The target was COX assembly mitochondrial protein from Protostomia.

Target sequence: MTESANTSKYADTTKGPLGLGDPNDTSLRKVELNVKIPQKMRDKARTEKCVELVKAFEECVRNNKFLFFMNCRAENKLMQECQGKWWNDEEFRKECTKEYLEERAEYRRTGITVIPNKLHR

Starting antibody Fv, with heavy (HC) and light (LC) chains each numbered sequentially: VH: QVQLVQSGAEVKKPGASVKVSCKASGYDFDFSLIHWVRQAPGQGLEWMGRIITMFALVKYAPRLQDRVTMTRDTSTSTVYMELSSLRSEDTAVYYCARGTMNEDSDEFVWGQGTTVTVSS VL: DVVMTQSPLSLPVTLGQPASISCKSSQSLLYKDGDSYLNWFQQRPGQSPRRLIYKASNRDSGVPDRFSGSGSGTDFTLKISRVEAEDVGVYYCMQMLHESLTFGQGTRLEIK

All structures and binding effects here were predicted rather than measured, and could be mistaken.

The short version for HC Y27R/LC Y31R: likely no change in binding. The variant replaced a tyrosine in each of CDR-H1 and CDR-L1 with a positively charged arginine. Neither it nor the starting design could be placed reliably on the target, so there were no contacts to interpret. The starting design remained the baseline.

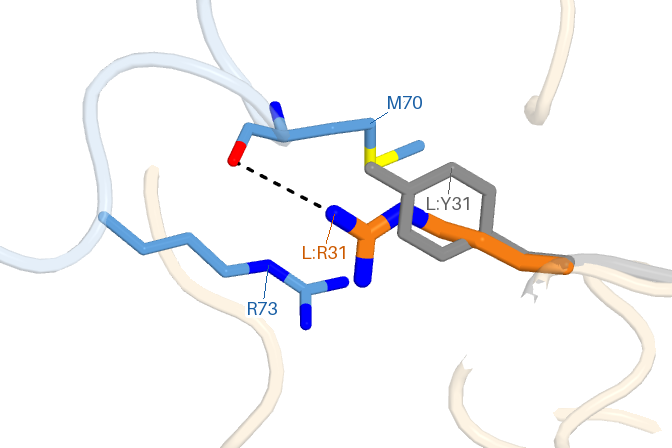
LC Y31R is shown with the old binder laid onto the new pose, the old side chain in gray, the new one in orange, and target M70 and N71's neighbor R73 in blue. In every panel, a dashed line is a polar contact in that particular model; only those that persist from model to model count as bonds in the text.

What was modeled next was LC Y31H/S100P, and it appeared to enhance binding. The complex now had a defined pose, in which LC H31 in CDR-L1 rested against target M70 and hydrogen-bonded to target N71. Histidine can do both, since its flat ring carries polar nitrogens. LC P100 made no consistent contact, though a proline could have stiffened CDR-L3. Either change might have been responsible, and both entered the baseline.

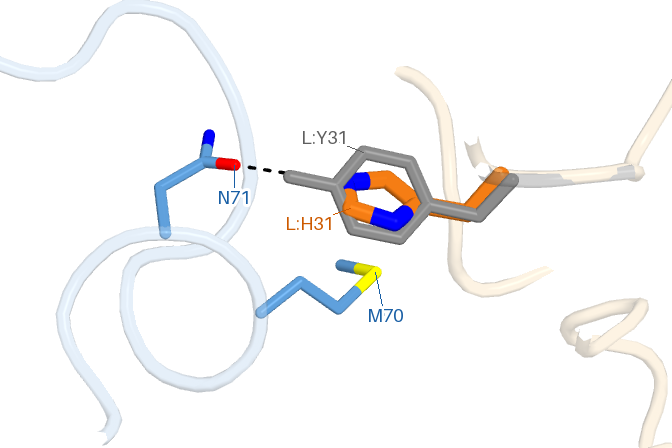
LC Y31H is shown beside target M70 and N71, with the old binder laid onto the new pose.

In terms of predicted binding, HC M101L/LC L97Y was an improvement over the baseline. In CDR-H3, HC L101 did what the methionine had done, lying against target F57 and F68 and making a backbone hydrogen bond to target N76. In CDR-L3, LC Y97 kept the leucine's contact with target M70 and also reached target L67. The tyrosine's wider hydrophobic coverage may have helped, as may the lower flexibility of the new HC side chain. The two were carried forward together.

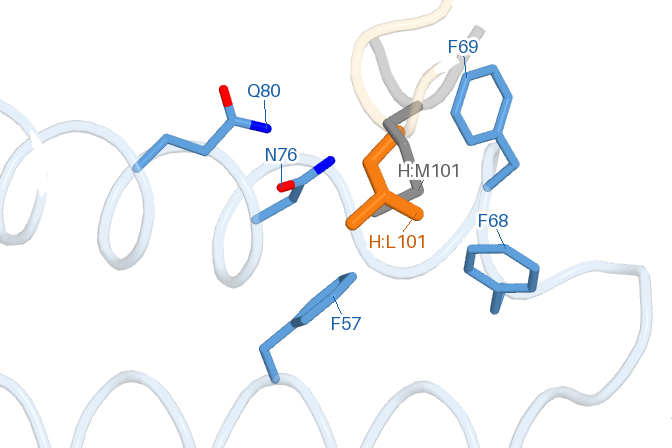
HC M101L is shown among target F57, F68, F69, N76 and Q80.

Following HC L101F/LC H31N, the modeled complex showed impaired binding, and the baseline stood. HC F101 touched target F57, F68, F69 and N76, but the backbone hydrogen bond to N76 was gone. LC N31 only grazed target M70 and lacked the histidine's hydrogen bond to target N71. Extra aromatic contact apparently did not make up for these losses, although the cost could not be divided between the changes.

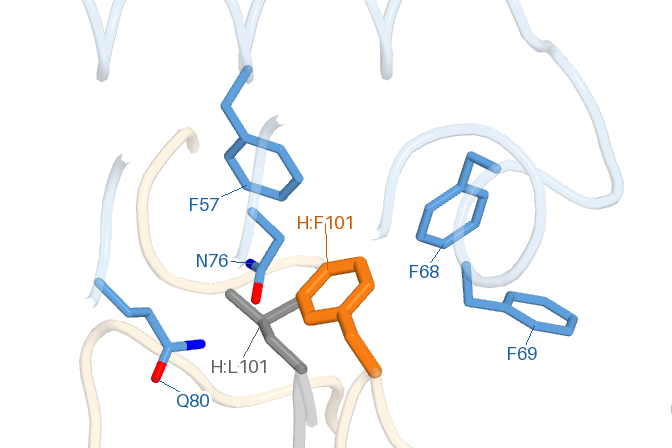
HC L101F is shown among target F57, F68, F69, N76 and Q80.

HC F55K/E103M probably impaired binding severely, and it was dropped. In the baseline, HC F55 in CDR-H2 lay on a target helix at V54, F57 and E58, while HC E103 in CDR-H3 touched target F69 and formed a salt bridge with target R73. The variant had no dependable pose at all. It put a charge where a ring had covered largely nonpolar surface and removed a charge that had a partner, and either could have been damaging.

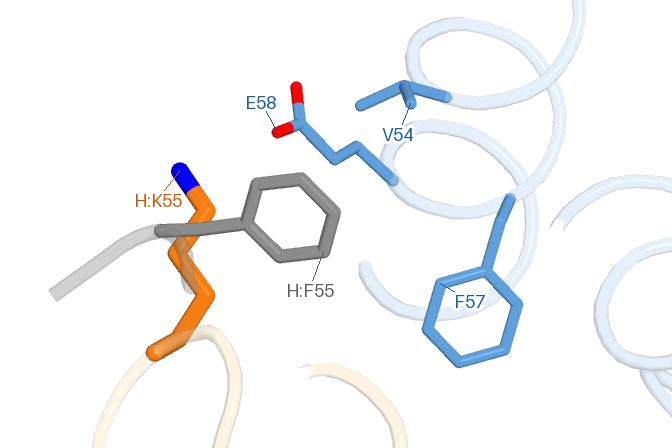
HC F55K is shown with target V54, F57 and E58.

HC F31I was expected to leave the strength of the complex about unchanged. The CDR-H1 phenylalanine had leaned on target M79, Q80 and Q83, whereas the isoleucine found no lasting contact. Because this change came alone, it suggested that the ring contributed little net binding despite its close fit. The baseline kept HC F31.

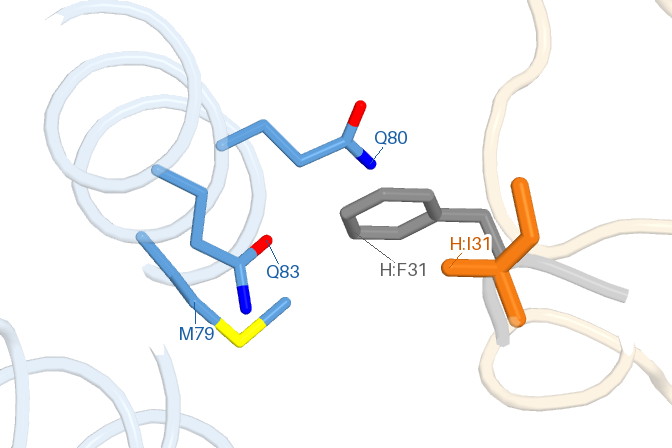
HC F31I is shown with target M79, Q80 and Q83.

The short version for HC I52V/LC D33E: likely worse binding. HC V52 in CDR-H2 still met target F68, and LC E33 in CDR-L1 retained the salt bridge to target R73. Elsewhere, HC R50 gained a hydrogen bond to the backbone of target K65 and LC Y37 reached target F69, but HC R72 came close to target R121. Repulsion between those arginines may have mattered, though the contacts did not clearly explain the result. Neither conservative change was kept.

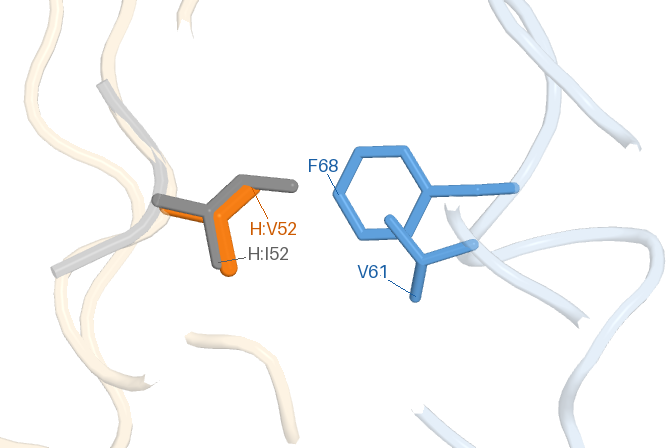
HC I52V is shown beside target V61 and F68.

When LC L101A was modeled, it appeared to enhance binding, and it joined the baseline. The CDR-L3 leucine had made no stable contact, yet the smaller alanine sat against target F66, and HC K59 gained contact with the same ring. This lone change could take the credit. A plausible reading was that removing bulk let target F66 settle between the two antibody chains.

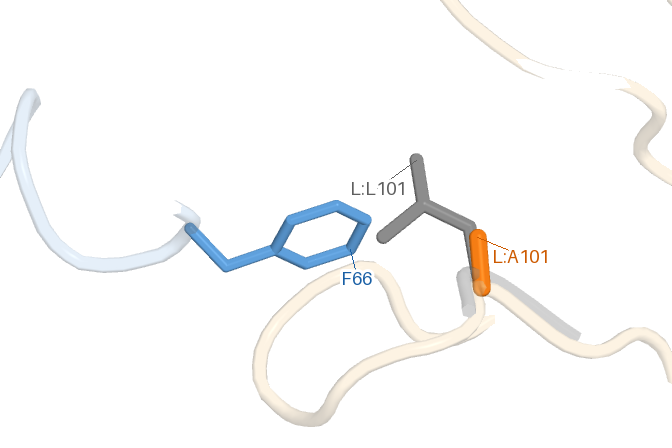
LC L101A is shown next to target F66.

For computed binding, HC G99Q/LC E99D was a step forward from the baseline. HC Q99 in CDR-H3 brushed target F69, where the glycine had made no regular contact. The shorter LC D99 in CDR-L3 stayed against target F66 but gave up the hydrogen bond to its backbone. HC L33 gained contact with target F68, and HC L101 with target F69. Meanwhile, salt bridges from HC D28 to target R42 and from LC D33 to target R73 disappeared, as did the contact of HC L57 with target V61. A closer fit around the aromatic rings may have outweighed those losses. This variant became the baseline.

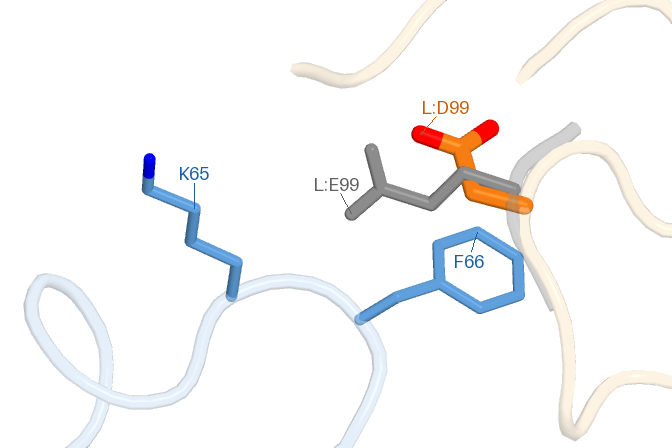
LC E99D is shown beside target K65 and F66.

Following HC F55L/L57Y, the complex showed greatly impaired predicted binding. Both changes lay in CDR-H2. HC L55 kept target F57 and E58 but exchanged V54 for V61, and HC Y57 met target V61 where the leucine had met R62. New contacts from HC Y27 to target Q83 and the G84 backbone, and from HC L101 to target N76, did not compensate. Moving the aromatic ring along the loop may have spoiled its fit against the helix. The baseline was retained.

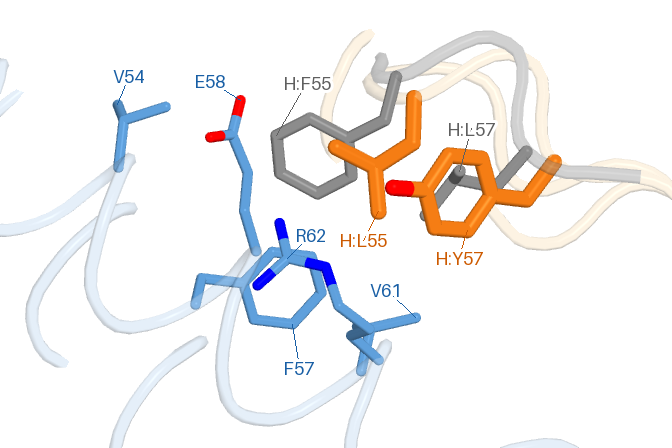
HC F55L/L57Y is shown with target V54, F57, E58, V61 and R62.

HC T100V/L101Y probably weakened binding by a wide margin, and it was set aside. In CDR-H3, HC V100 lost the threonine's light touch on target F69, while HC Y101 preserved the leucine's contacts, including the backbone hydrogen bond. Elsewhere, target R73 lost both its salt bridge with HC E103 and its hydrogen bond with LC Y37, and HC K59 left target F66. The altered loop may have displaced its neighbors, through either added bulk or the missing threonine hydroxyl.

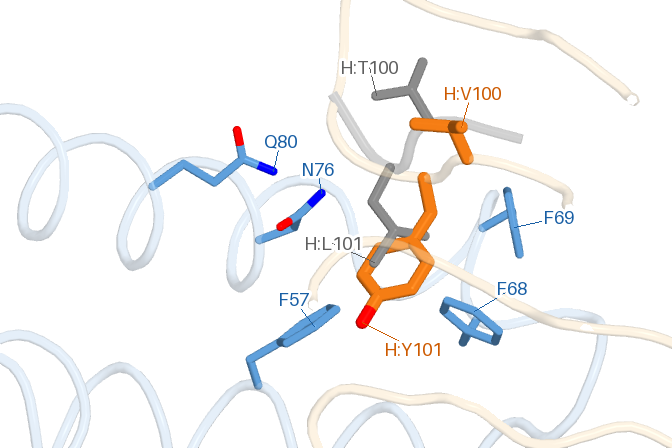
HC T100V/L101Y is shown with target F57, F68, F69, N76 and Q80.

HC F31G was expected to neither strengthen nor weaken the complex appreciably. Removing the side chain erased its contacts with target M79, Q80 and Q83, and HC L101 also parted from target F57. In exchange, HC D28, N102 and E103 picked up target R42, Q80 and F69, respectively. As with isoleucine, the ring seemed dispensable, perhaps because other residues could adjust. The baseline did not change.

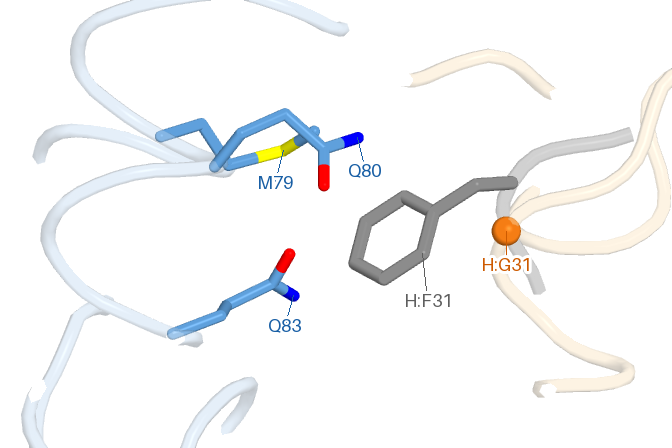
HC F31G is shown with target M79, Q80 and Q83.

The short version for LC P100E/A101M: likely much worse binding. Both CDR-L3 positions only skimmed target F66, before and after. However, LC D99 lost its contact with that ring as HC R50 gained one, and HC F31 left target Q83. LC K55 moved away from the similarly charged target R73, which should have helped if anything. Renewed bulk at LC position 101 may have crowded the site, consistent with the earlier gain from alanine, but trading a rigid proline for a charged glutamate could also have hurt. Both changes were discarded.

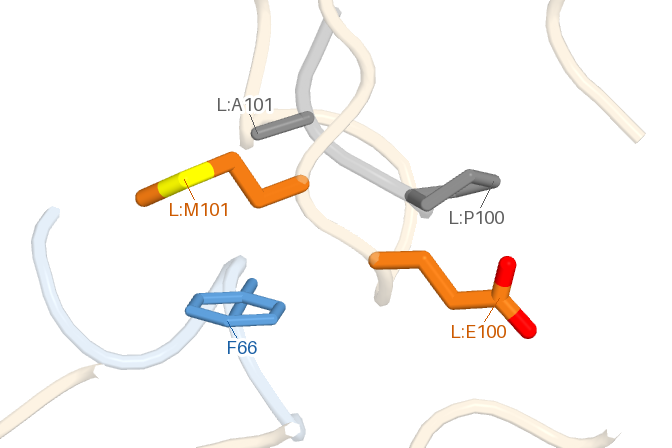
LC P100E/A101M is shown next to target F66.

The modeled variant HC L57F/LC M96L appeared to impair binding and was not adopted. HC F57 in CDR-H2 spread over target E58, V61 and R62, where the leucine had reached only R62. LC L96 in CDR-L3 kept a faint contact with target F66 and added one with M70. HC Q99 settled onto target F69, but HC F55 lost target V54 and HC K59 lost target F66. The new contacts may have come at the expense of more useful ones.

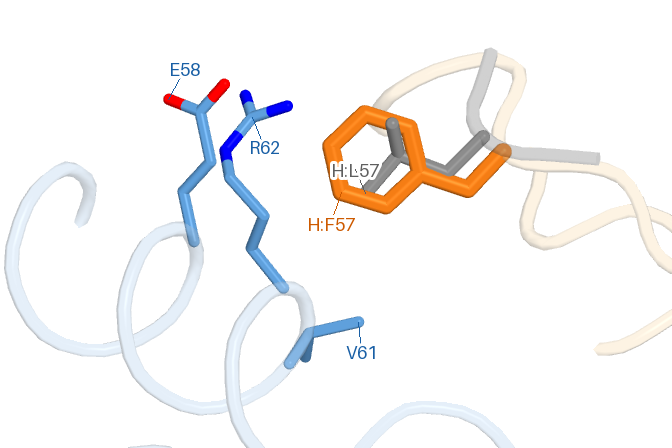
HC L57F is shown with target E58, V61 and R62.

In terms of predicted binding, HC T100S/LC H98S was a step backward, so the baseline held. Like the residues they replaced, the serines in CDR-H3 and CDR-L3 made only glancing contact with target F69 and F66, respectively. LC D33 regained its salt bridge with target R73, while HC K59 lost target F66 and HC L101 lost target F57. One or both original side chains may have helped by supporting loop shape.

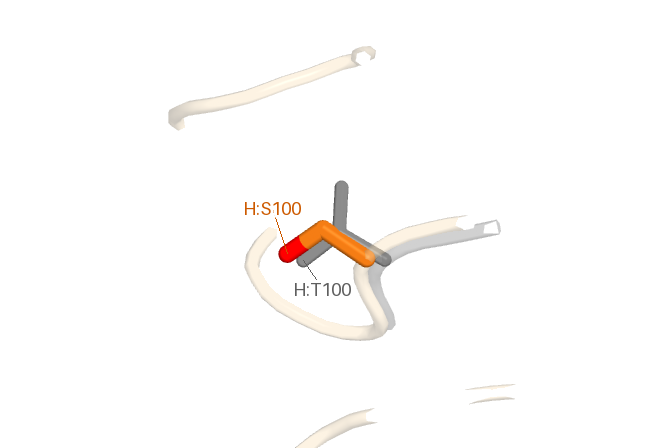
HC T100S is shown with no target residue close enough to be drawn.

Following LC Y37F/H98S, the computed complex showed sharply impaired binding, and neither change was kept. LC F37 in CDR-L1 still lay against target M70 but, lacking a hydroxyl, lost the hydrogen bond to target R73. LC S98 again grazed target F66, and HC K59 again lost that ring, although LC M96 closed in on it and HC Q99 on target F69. The drop exceeded that of the previous variant, which shared LC H98S. This pointed to a role for the hydroxyl, though LC Y37F was never tried alone.

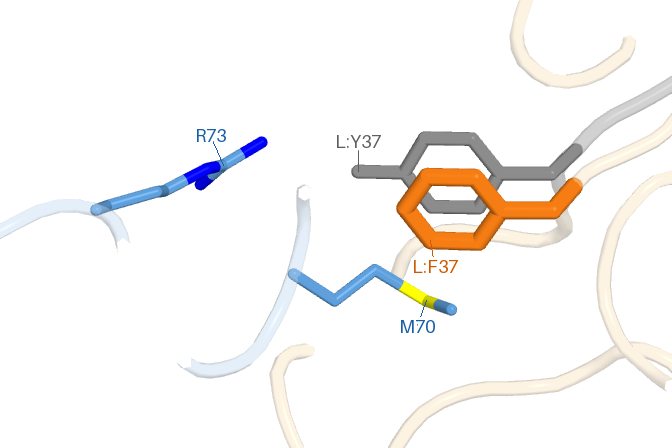
LC Y37F is shown beside target M70 and R73.

The best design overall was the baseline established by HC G99Q/LC E99D, which carried HC G99Q/M101L and LC Y31H/L97Y/E99D/S100P/L101A. It was predicted to bind far better than the starting design, with moderate confidence in its interface.

Final sequence: VH: QVQLVQSGAEVKKPGASVKVSCKASGYDFDFSLIHWVRQAPGQGLEWMGRIITMFALVKYAPRLQDRVTMTRDTSTSTVYMELSSLRSEDTAVYYCARQTLNEDSDEFVWGQGTTVTVSS VL: DVVMTQSPLSLPVTLGQPASISCKSSQSLLHKDGDSYLNWFQQRPGQSPRRLIYKASNRDSGVPDRFSGSGSGTDFTLKISRVEAEDVGVYYCMQMYHDPATFGQGTRLEIK

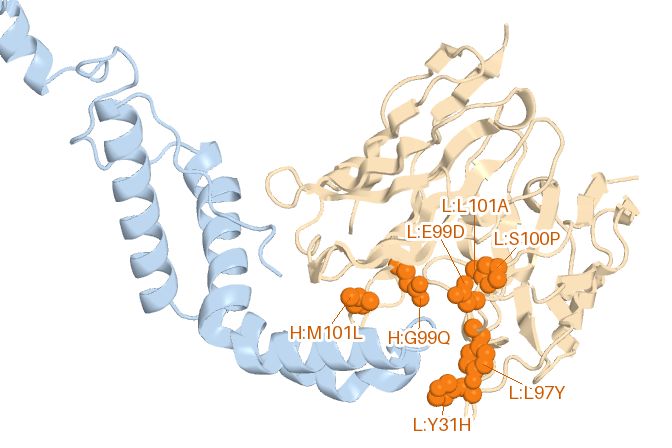
The whole final complex is shown with the target in pale blue, the binder in pale orange, and side chains that differ from the start as orange spheres.

The predictions favored a binder that fitted closely around the target's hydrophobic stretch from F66 to M70. HC W47, HC K59 and LC D99 met target F66, with a small alanine preferred at LC position 101. HC L33, I52 and L101 supplied aliphatic surface for target F68, and HC L101 also reached target F57 and F69. The rings of LC H31, Y37 and Y97 gathered on target M70. Along the neighboring helix, the favored arrangement was an aromatic HC F55 with a smaller HC L57.

The predictions also favored polar partners at the edge of this patch: LC H31 for target N71, a backbone hydrogen bond between HC L101 and target N76, and both the acidic HC E103 and the hydroxyl of LC Y37 for target R73. HC F31, in contrast, could be replaced at little predicted cost.

The evidence on what to avoid came from paired changes and was therefore less specific. Disfavored variants included those with aromatic rings at HC positions 57 or 101, those that replaced HC F55, HC T100, LC H98 or LC P100, and those that removed polar partners at the edge of the patch. Additional contacts did not reliably improve predicted binding, especially when existing ones were lost in exchange.